An exposed β-strand edge asks a binder to pair with its backbone while fitting against the aromatic and charged side chains nearby. That was the problem at this site on a competence protein from Falsibacillus albus. All structures and binding effects described here came from calculation rather than experiment.

Target sequence: MYNKREGGGFMEKKPYLVSQNTMALEPIYHEVFRTKIYDVQGIYYSTLTSMELLEAACLERGSDYSGRIKAVRRKLGYLKKTPLMISRHEMIYAFPTKSPEDYDNVWIFHRHIQSFQALRRKVVAVVFANEMTIEVNCSSYTFQTQREKTAQCLCHFSSPPFTKLHSSQKSNPVNT

Starting minibinder, 68 residues: GSDVERRDDELTFRFRDPDNGLNLVFIVSPDADEDAVIEFAAEILPPEPAEEFARALREFQRELRRRR

Co-folded model of the target and the binder:
Amino acid sequence: MYNKREGGGFMEKKPYLVSQNTMALEPIYHEVFRTKIYDVQGIYYSTLTSMELLEAACLERGSDYSGRIKAVRRKLGYLKKTPLMISRHEMIYAFPTKSPEDYDNVWIFHRHIQSFQALRRKVVAVVFANEMTIEVNCSSYTFQTQREKTAQCLCHFSSPPFTKLHSSQKSNPVNT
Amino acid sequence: GSDVERRDDELTFRFRDPDNGLNLVFIVSPDADEDAVIEFAAEILPPEPAEEFARALREFQRELRRRR
Repeated sequence: MYNKREGGGFMEKKPYLVSQNTMALEPIYHEVFRTKIYDVQGIYYSTLTSMELLEAACLERGSDYSGRIKAVRRKLGYLKKTPLMISRHEMIYAFPTKSPEDYDNVWIFHRHIQSFQALRRKVVAVVFANEMTIEVNCSSYTFQTQREKTAQCLCHFSSPPFTKLHSSQKSNPVNT
Repeated sequence: GSDVERRDDELTFRFRDPDNGLNLVFIVSPDADEDAVIEFAAEILPPEPAEEFARALREFQRELRRRR
């Protein structure tokens, strides 16, 4: 409300920032473009690598990539292909399909997955809720495992504590 | 249609595909190899928006060279 006093479009224009609309980050091996970004609104071609995009997204939300990976490892024990918690309140969680250092690793954003299906040995077709489809180089077993690990991260970090959460607050006669 | 946004440190070119309504967006820094960018985009965009992007990129880089 207060940000529109001079009426200009003075808002800082940032490069693409990973958001709740981000569905996948796919590496490109080109001298200029390094990531093909699958977004609900379209396809973005960025000069940033997937790791640079993820680091920027993490820092925008208050801590770096490595710290978030350590937290998931510490709390849930997922030591390999560790899912990334990007935002608890926006519920933005992503997982790699391979080691993050692998040349054909793709980062998949959990909330957008509608289904996936083995196309052939070690290749999976991923269908997003908007029906956009990509192919990733991992087994269907690995893809399902990564999806399950990421769902556990979402439950652990974004769910309210398992406590008595009544709409009738403690001031109400809950004794009844 | 196409849309171009320029900043001191990047150029953003957007093309909305009329067939499916999805945007194709290219985000380029000023130090990018012009020929490499144009060649990459030409394989993805239809000819007319690809030519528009090429013109916008050349103008962007020409303006930045004048500021040096």

The binder's third strand paired with target I43 and Y45, while its first helix lay against the target loop around F33. Substitutions always refer to the binder.

## Step 1

I27M+V28R altered the third strand, where I27 hydrogen-bonded to target Y45 and touched Y16, and V28 met target F33. Predicted affinity fell sharply. The binder shifted, losing these contacts and its pairing with target I43; arginine probably suited the aromatic patch poorly.

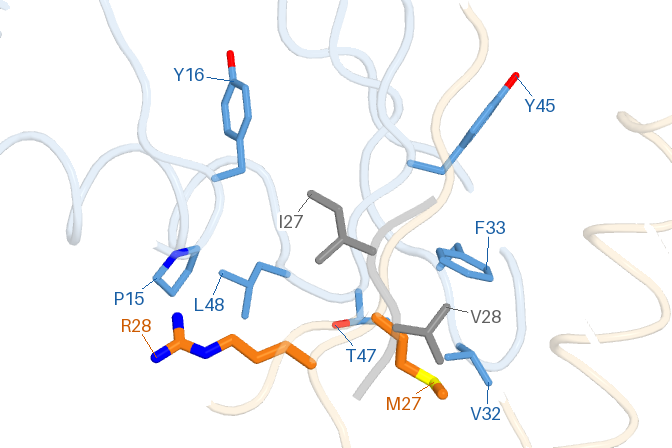
I27M+V28R near target Y16, F33 and Y45, with old side chains gray, new ones orange and target residues blue. These views use one predicted model apiece and draw its polar contacts as dashes; some don't hold up in repeat predictions, and the text doesn't count them.

## Step 2

I27L+S29H+D33E+I44V changed residues beside target Y16, T47, E31 and Y45, respectively. The set was predicted to be tolerated, but was not kept. H29 hydrogen-bonded to target T47, perhaps offsetting lost packing against target Y16 and P15.

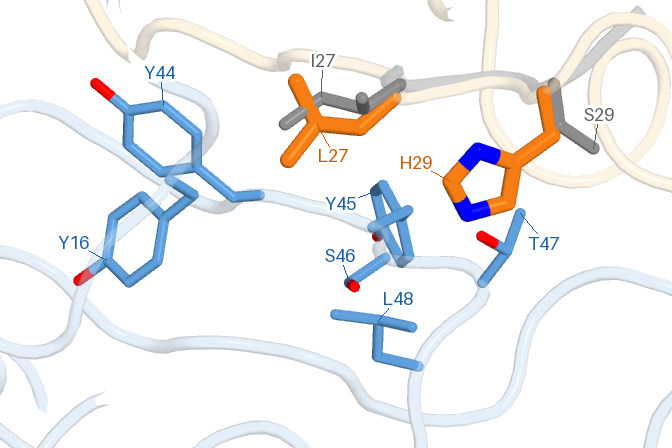
I27L+S29H near target Y16, Y45 and T47.

## Step 3

N23F+L64M replaced a strand asparagine bonded to the backbone of target Q41 and I43, and a second-helix leucine outside the interface. Predicted affinity rose, and this became the working design. F23 paired its backbone with both target residues and rested against Q41. Since M64 made no lasting contact, F23 was the likelier contributor, though it was not tested alone.

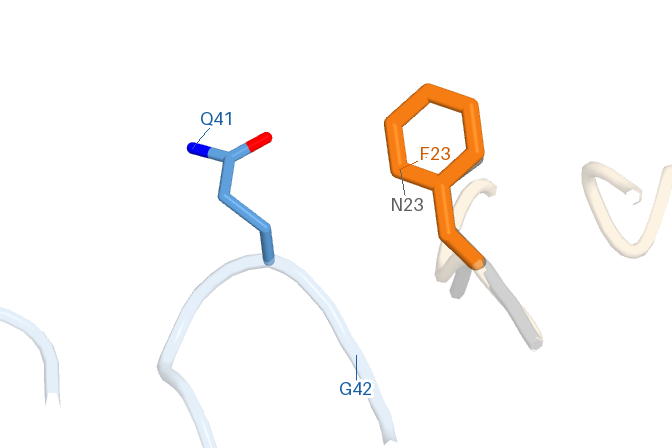
N23F beside target Q41 and G42.

## Step 4

In R7K+L22W+F26Y+V28T, the original arginine bonded to target K13 and K14, the leucine touched Q41 and G42, and the other two residues met target F33. The calculation strongly disfavored the combination. No reliable complex emerged, though adding hydroxyls to a hydrophobic patch may have been costly.

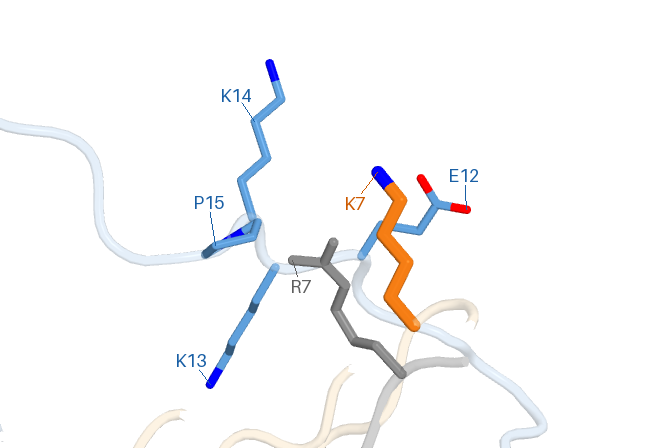
R7K near target K13 and K14.

## Step 5

L22R+L24I replaced strand leucines lying against target Q41, G42 and I43. Predicted affinity held steady, and the working design stood. R22 reached target M132 and the N130 backbone, while I24 met target Y45, apparently exchanging contacts of similar worth.

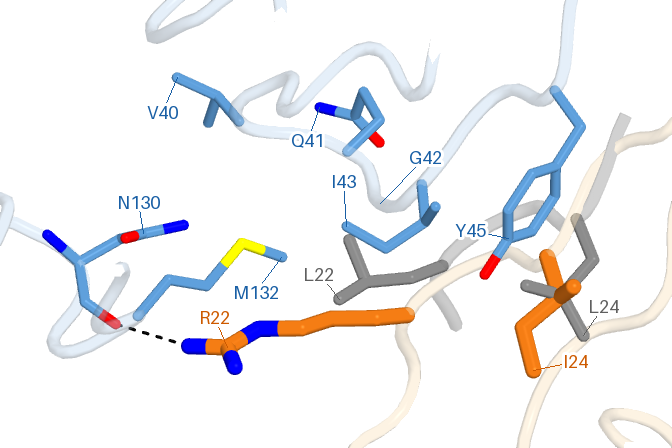
L22R+L24I near target I43, Y45, N130 and M132.

## Step 6

E10H+F15Y+D17Q+D33N changed three second-strand residues, of which only E10 touched the target, at P15, and a loop aspartate near target E31. The set was predicted to be advantageous and was carried forward. H10 still met target P15, while N33 hydrogen-bonded to and lay against target E31. Relief of charge repulsion plausibly helped, although no substitution was isolated.

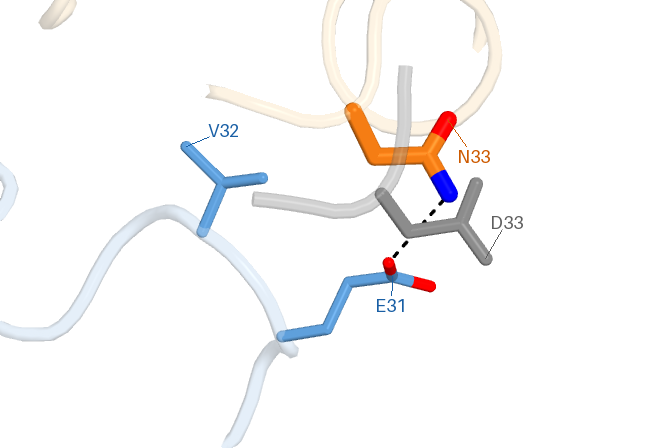
D33N beside target E31 and V32.

## Step 7

D8H+L22W+V25M+I27M altered a noncontacting loop residue and strand residues touching target M132, Y44 and P15, respectively. It was predicted to diminish binding. Backbone pairing persisted, and W22 and M27 added contacts with target Q41 and Y44, so the contacts did not explain the decline.

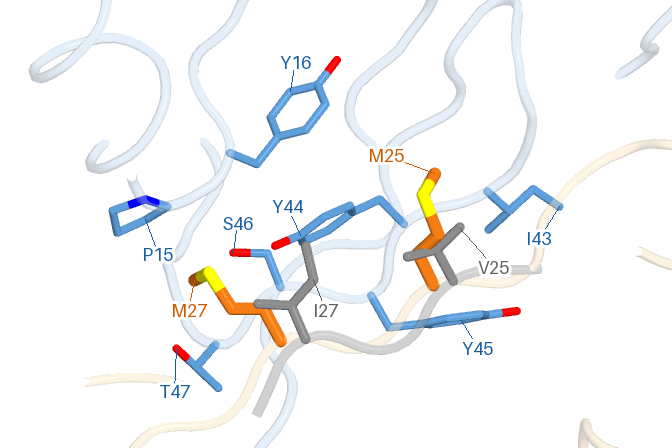
V25M+I27M near target P15, Y44 and Y45.

## Step 8

L24I+V25H replaced a leucine grazing target I43 and the central pairing valine, which lay against target Y44. Predicted affinity dropped steeply. I24 met target Y45 and H25 stayed paired, but the binder moved and F23 lost its packing against target Q41. With L24I tolerated in step 5, the larger, polar histidine was the likelier cause.

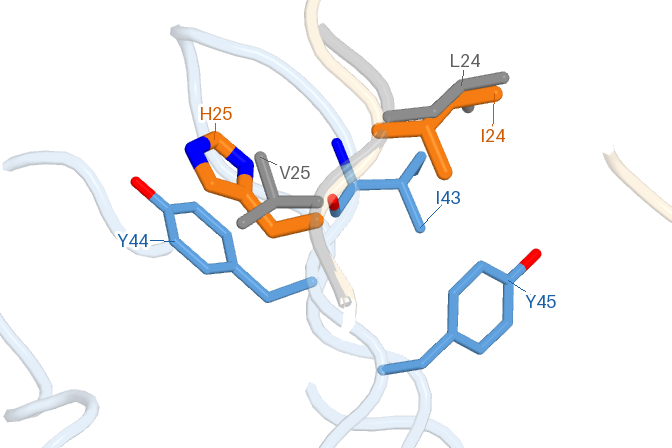
L24I+V25H along target I43, Y44 and Y45.

## Step 9

F23H+F26Y+N33Q+V37W changed the residues contacting target Q41 and E31, and two flanking target F33. It was predicted to be severely damaging. The binder could not be placed with confidence; crowding by tryptophan was one possible reason.

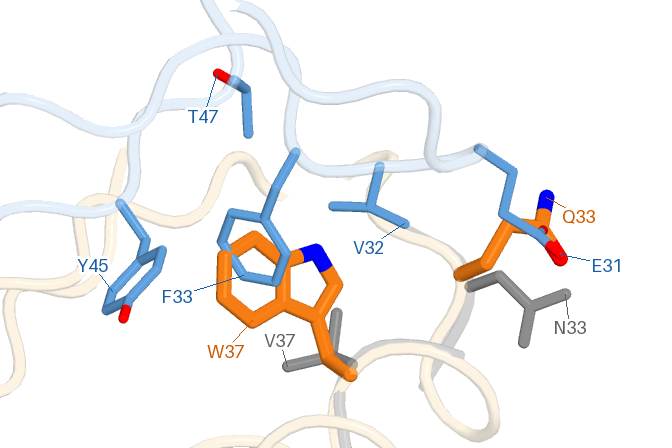
N33Q+V37W laid onto the earlier pose, near target E31, V32 and F33.

## Step 10

V25Y+F26Y replaced the valine against target Y44 and the phenylalanine against target F33 and Y45. The pair was heavily disfavored by the calculation. Both tyrosines retained those contacts, although F23 no longer rested against target Q41. Extra bulk at 25 or a poorly accommodated hydroxyl at 26 might explain a loss that the contacts alone hardly did.

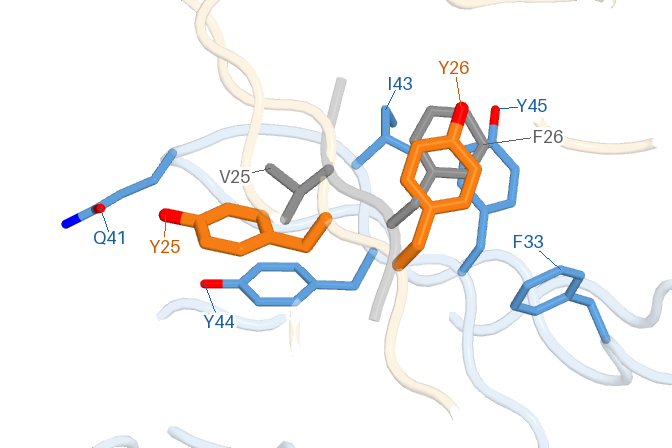
V25Y+F26Y near target F33, Y44 and Y45.

## Step 11

D8E+V37I lengthened a noncontacting loop residue and a helix valine touching target V32 and F33. Predicted binding was essentially unchanged, and neither substitution was kept. I37 met the same partners, suggesting room for an extra carbon but little benefit.

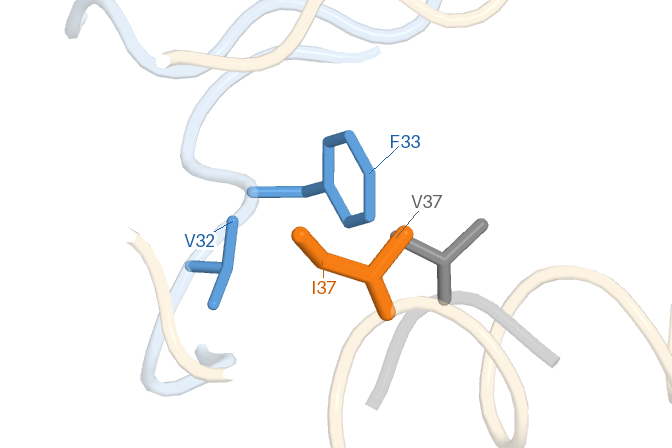
V37I against target V32 and F33.

## Step 12

L22T+V28K+I44L+R67L replaced residues touching target M132, F33 and Y45, respectively, and an arginine outside the interface. Predicted affinity fell greatly, and no dependable binding geometry was found. As in step 1, a charge facing target F33 may have been unfavorable.

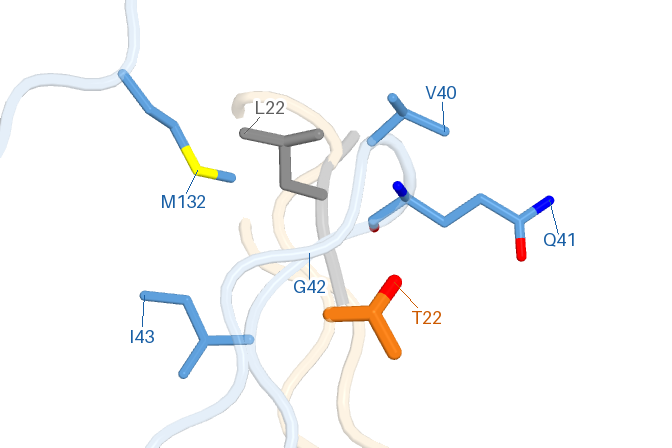
L22T laid onto the earlier pose, near target G42 and M132.

## Step 13

V4S+L22F+F23D+E51R changed two noncontacting residues and the strand pair covering target Q41, G42 and M132. The calculation disfavored it. F22 kept its partners, but D23 retained only backbone pairing. The binder shifted, gaining a bond from R14 to target Y44 while N33 left target E31, possibly a poor exchange.

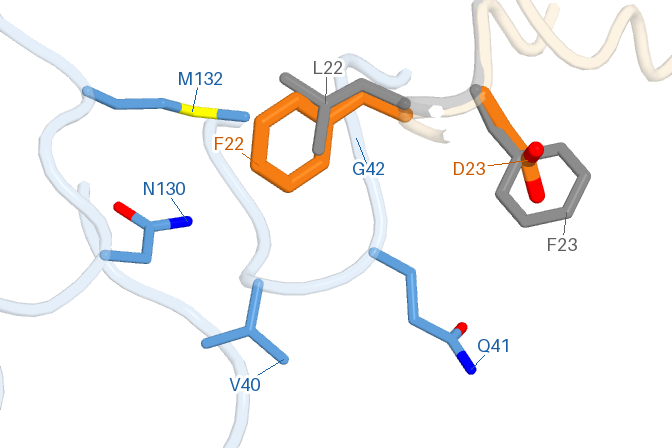
L22F+F23D near target Q41 and M132, with the old binder laid onto the new pose.

## Step 14

Before D9E+S29A+I44L+R67E, D9 lay near target E12 and I44 touched target Y45; the others had no stable contacts. The set was predicted to be damaging. E9 met target K13 and L44 kept Y45, but the binder moved, taking I27 from target P15 to Y16 and T47, and A32 off target V32. No single cause stood out.

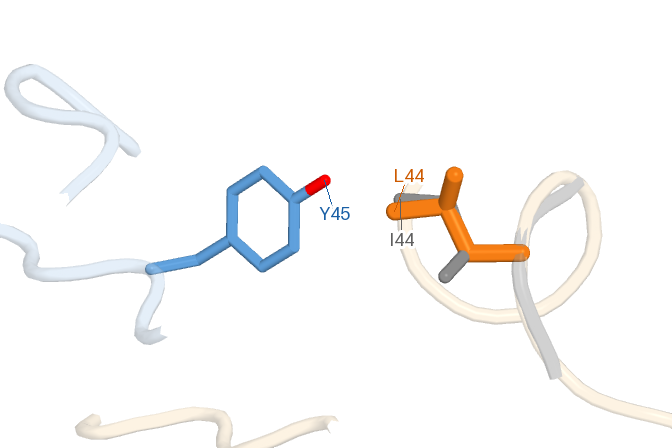
I44L beside target Y45, with the old binder laid onto the new pose.

## Step 15

R7N+D8M+F23P+F40M altered two residues then lacking stable contacts, the strand phenylalanine at target Q41, and the helix phenylalanine among target I28, H30, F33 and Y45. It was predicted to diminish binding greatly. M40 kept those partners, but the binder shifted and P23 lost target Q41, plausibly because proline lacks a backbone NH for pairing.

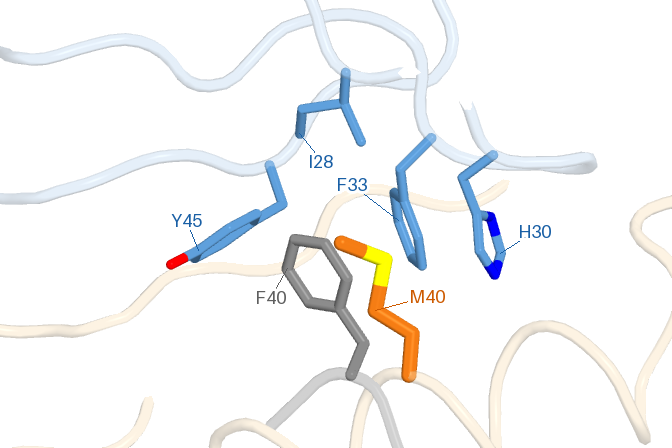
F40M among target I28, H30, F33 and Y45.

## The resulting design

The best design overall carried E10H+F15Y+D17Q+N23F+D33N+L64M, from steps 3 and 6. Its predicted affinity exceeded that of the start, and its interface was modelled with confidence.

Final sequence: GSDVERRDDHLTFRYRQPDNGLFLVFIVSPDANEDAVIEFAAEILPPEPAEEFARALREFQREMRRRR

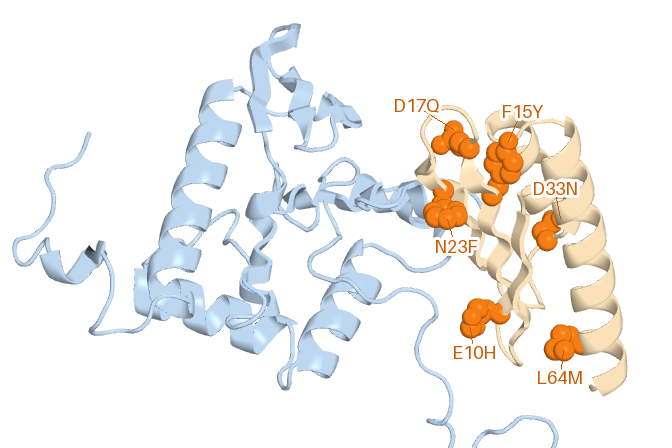
The final complex, with the target pale blue, the binder pale orange and substituted side chains as orange spheres.

The predictions favored a binder strand pairing through positions 23, 25 and 27 with target Q41, I43 and Y45, bearing phenylalanine at 23, compact valine at 25 and isoleucine or leucine at 27. They also favored hydrophobic binder residues F26, V28, V37, F40 and I44 around target F33 and Y45, and neutral asparagine at binder position 33 facing target E31.

Modest aliphatic exchanges (L24I, V37I, I44V) were predicted to be tolerated, although I44L appeared only in disfavored sets. The calculations argued against proline or aspartate at binder position 23, larger residues at 25, tyrosine at 26, methionine at 27, and polar or charged residues at 28. Each of these preferences was inferred from combined substitutions.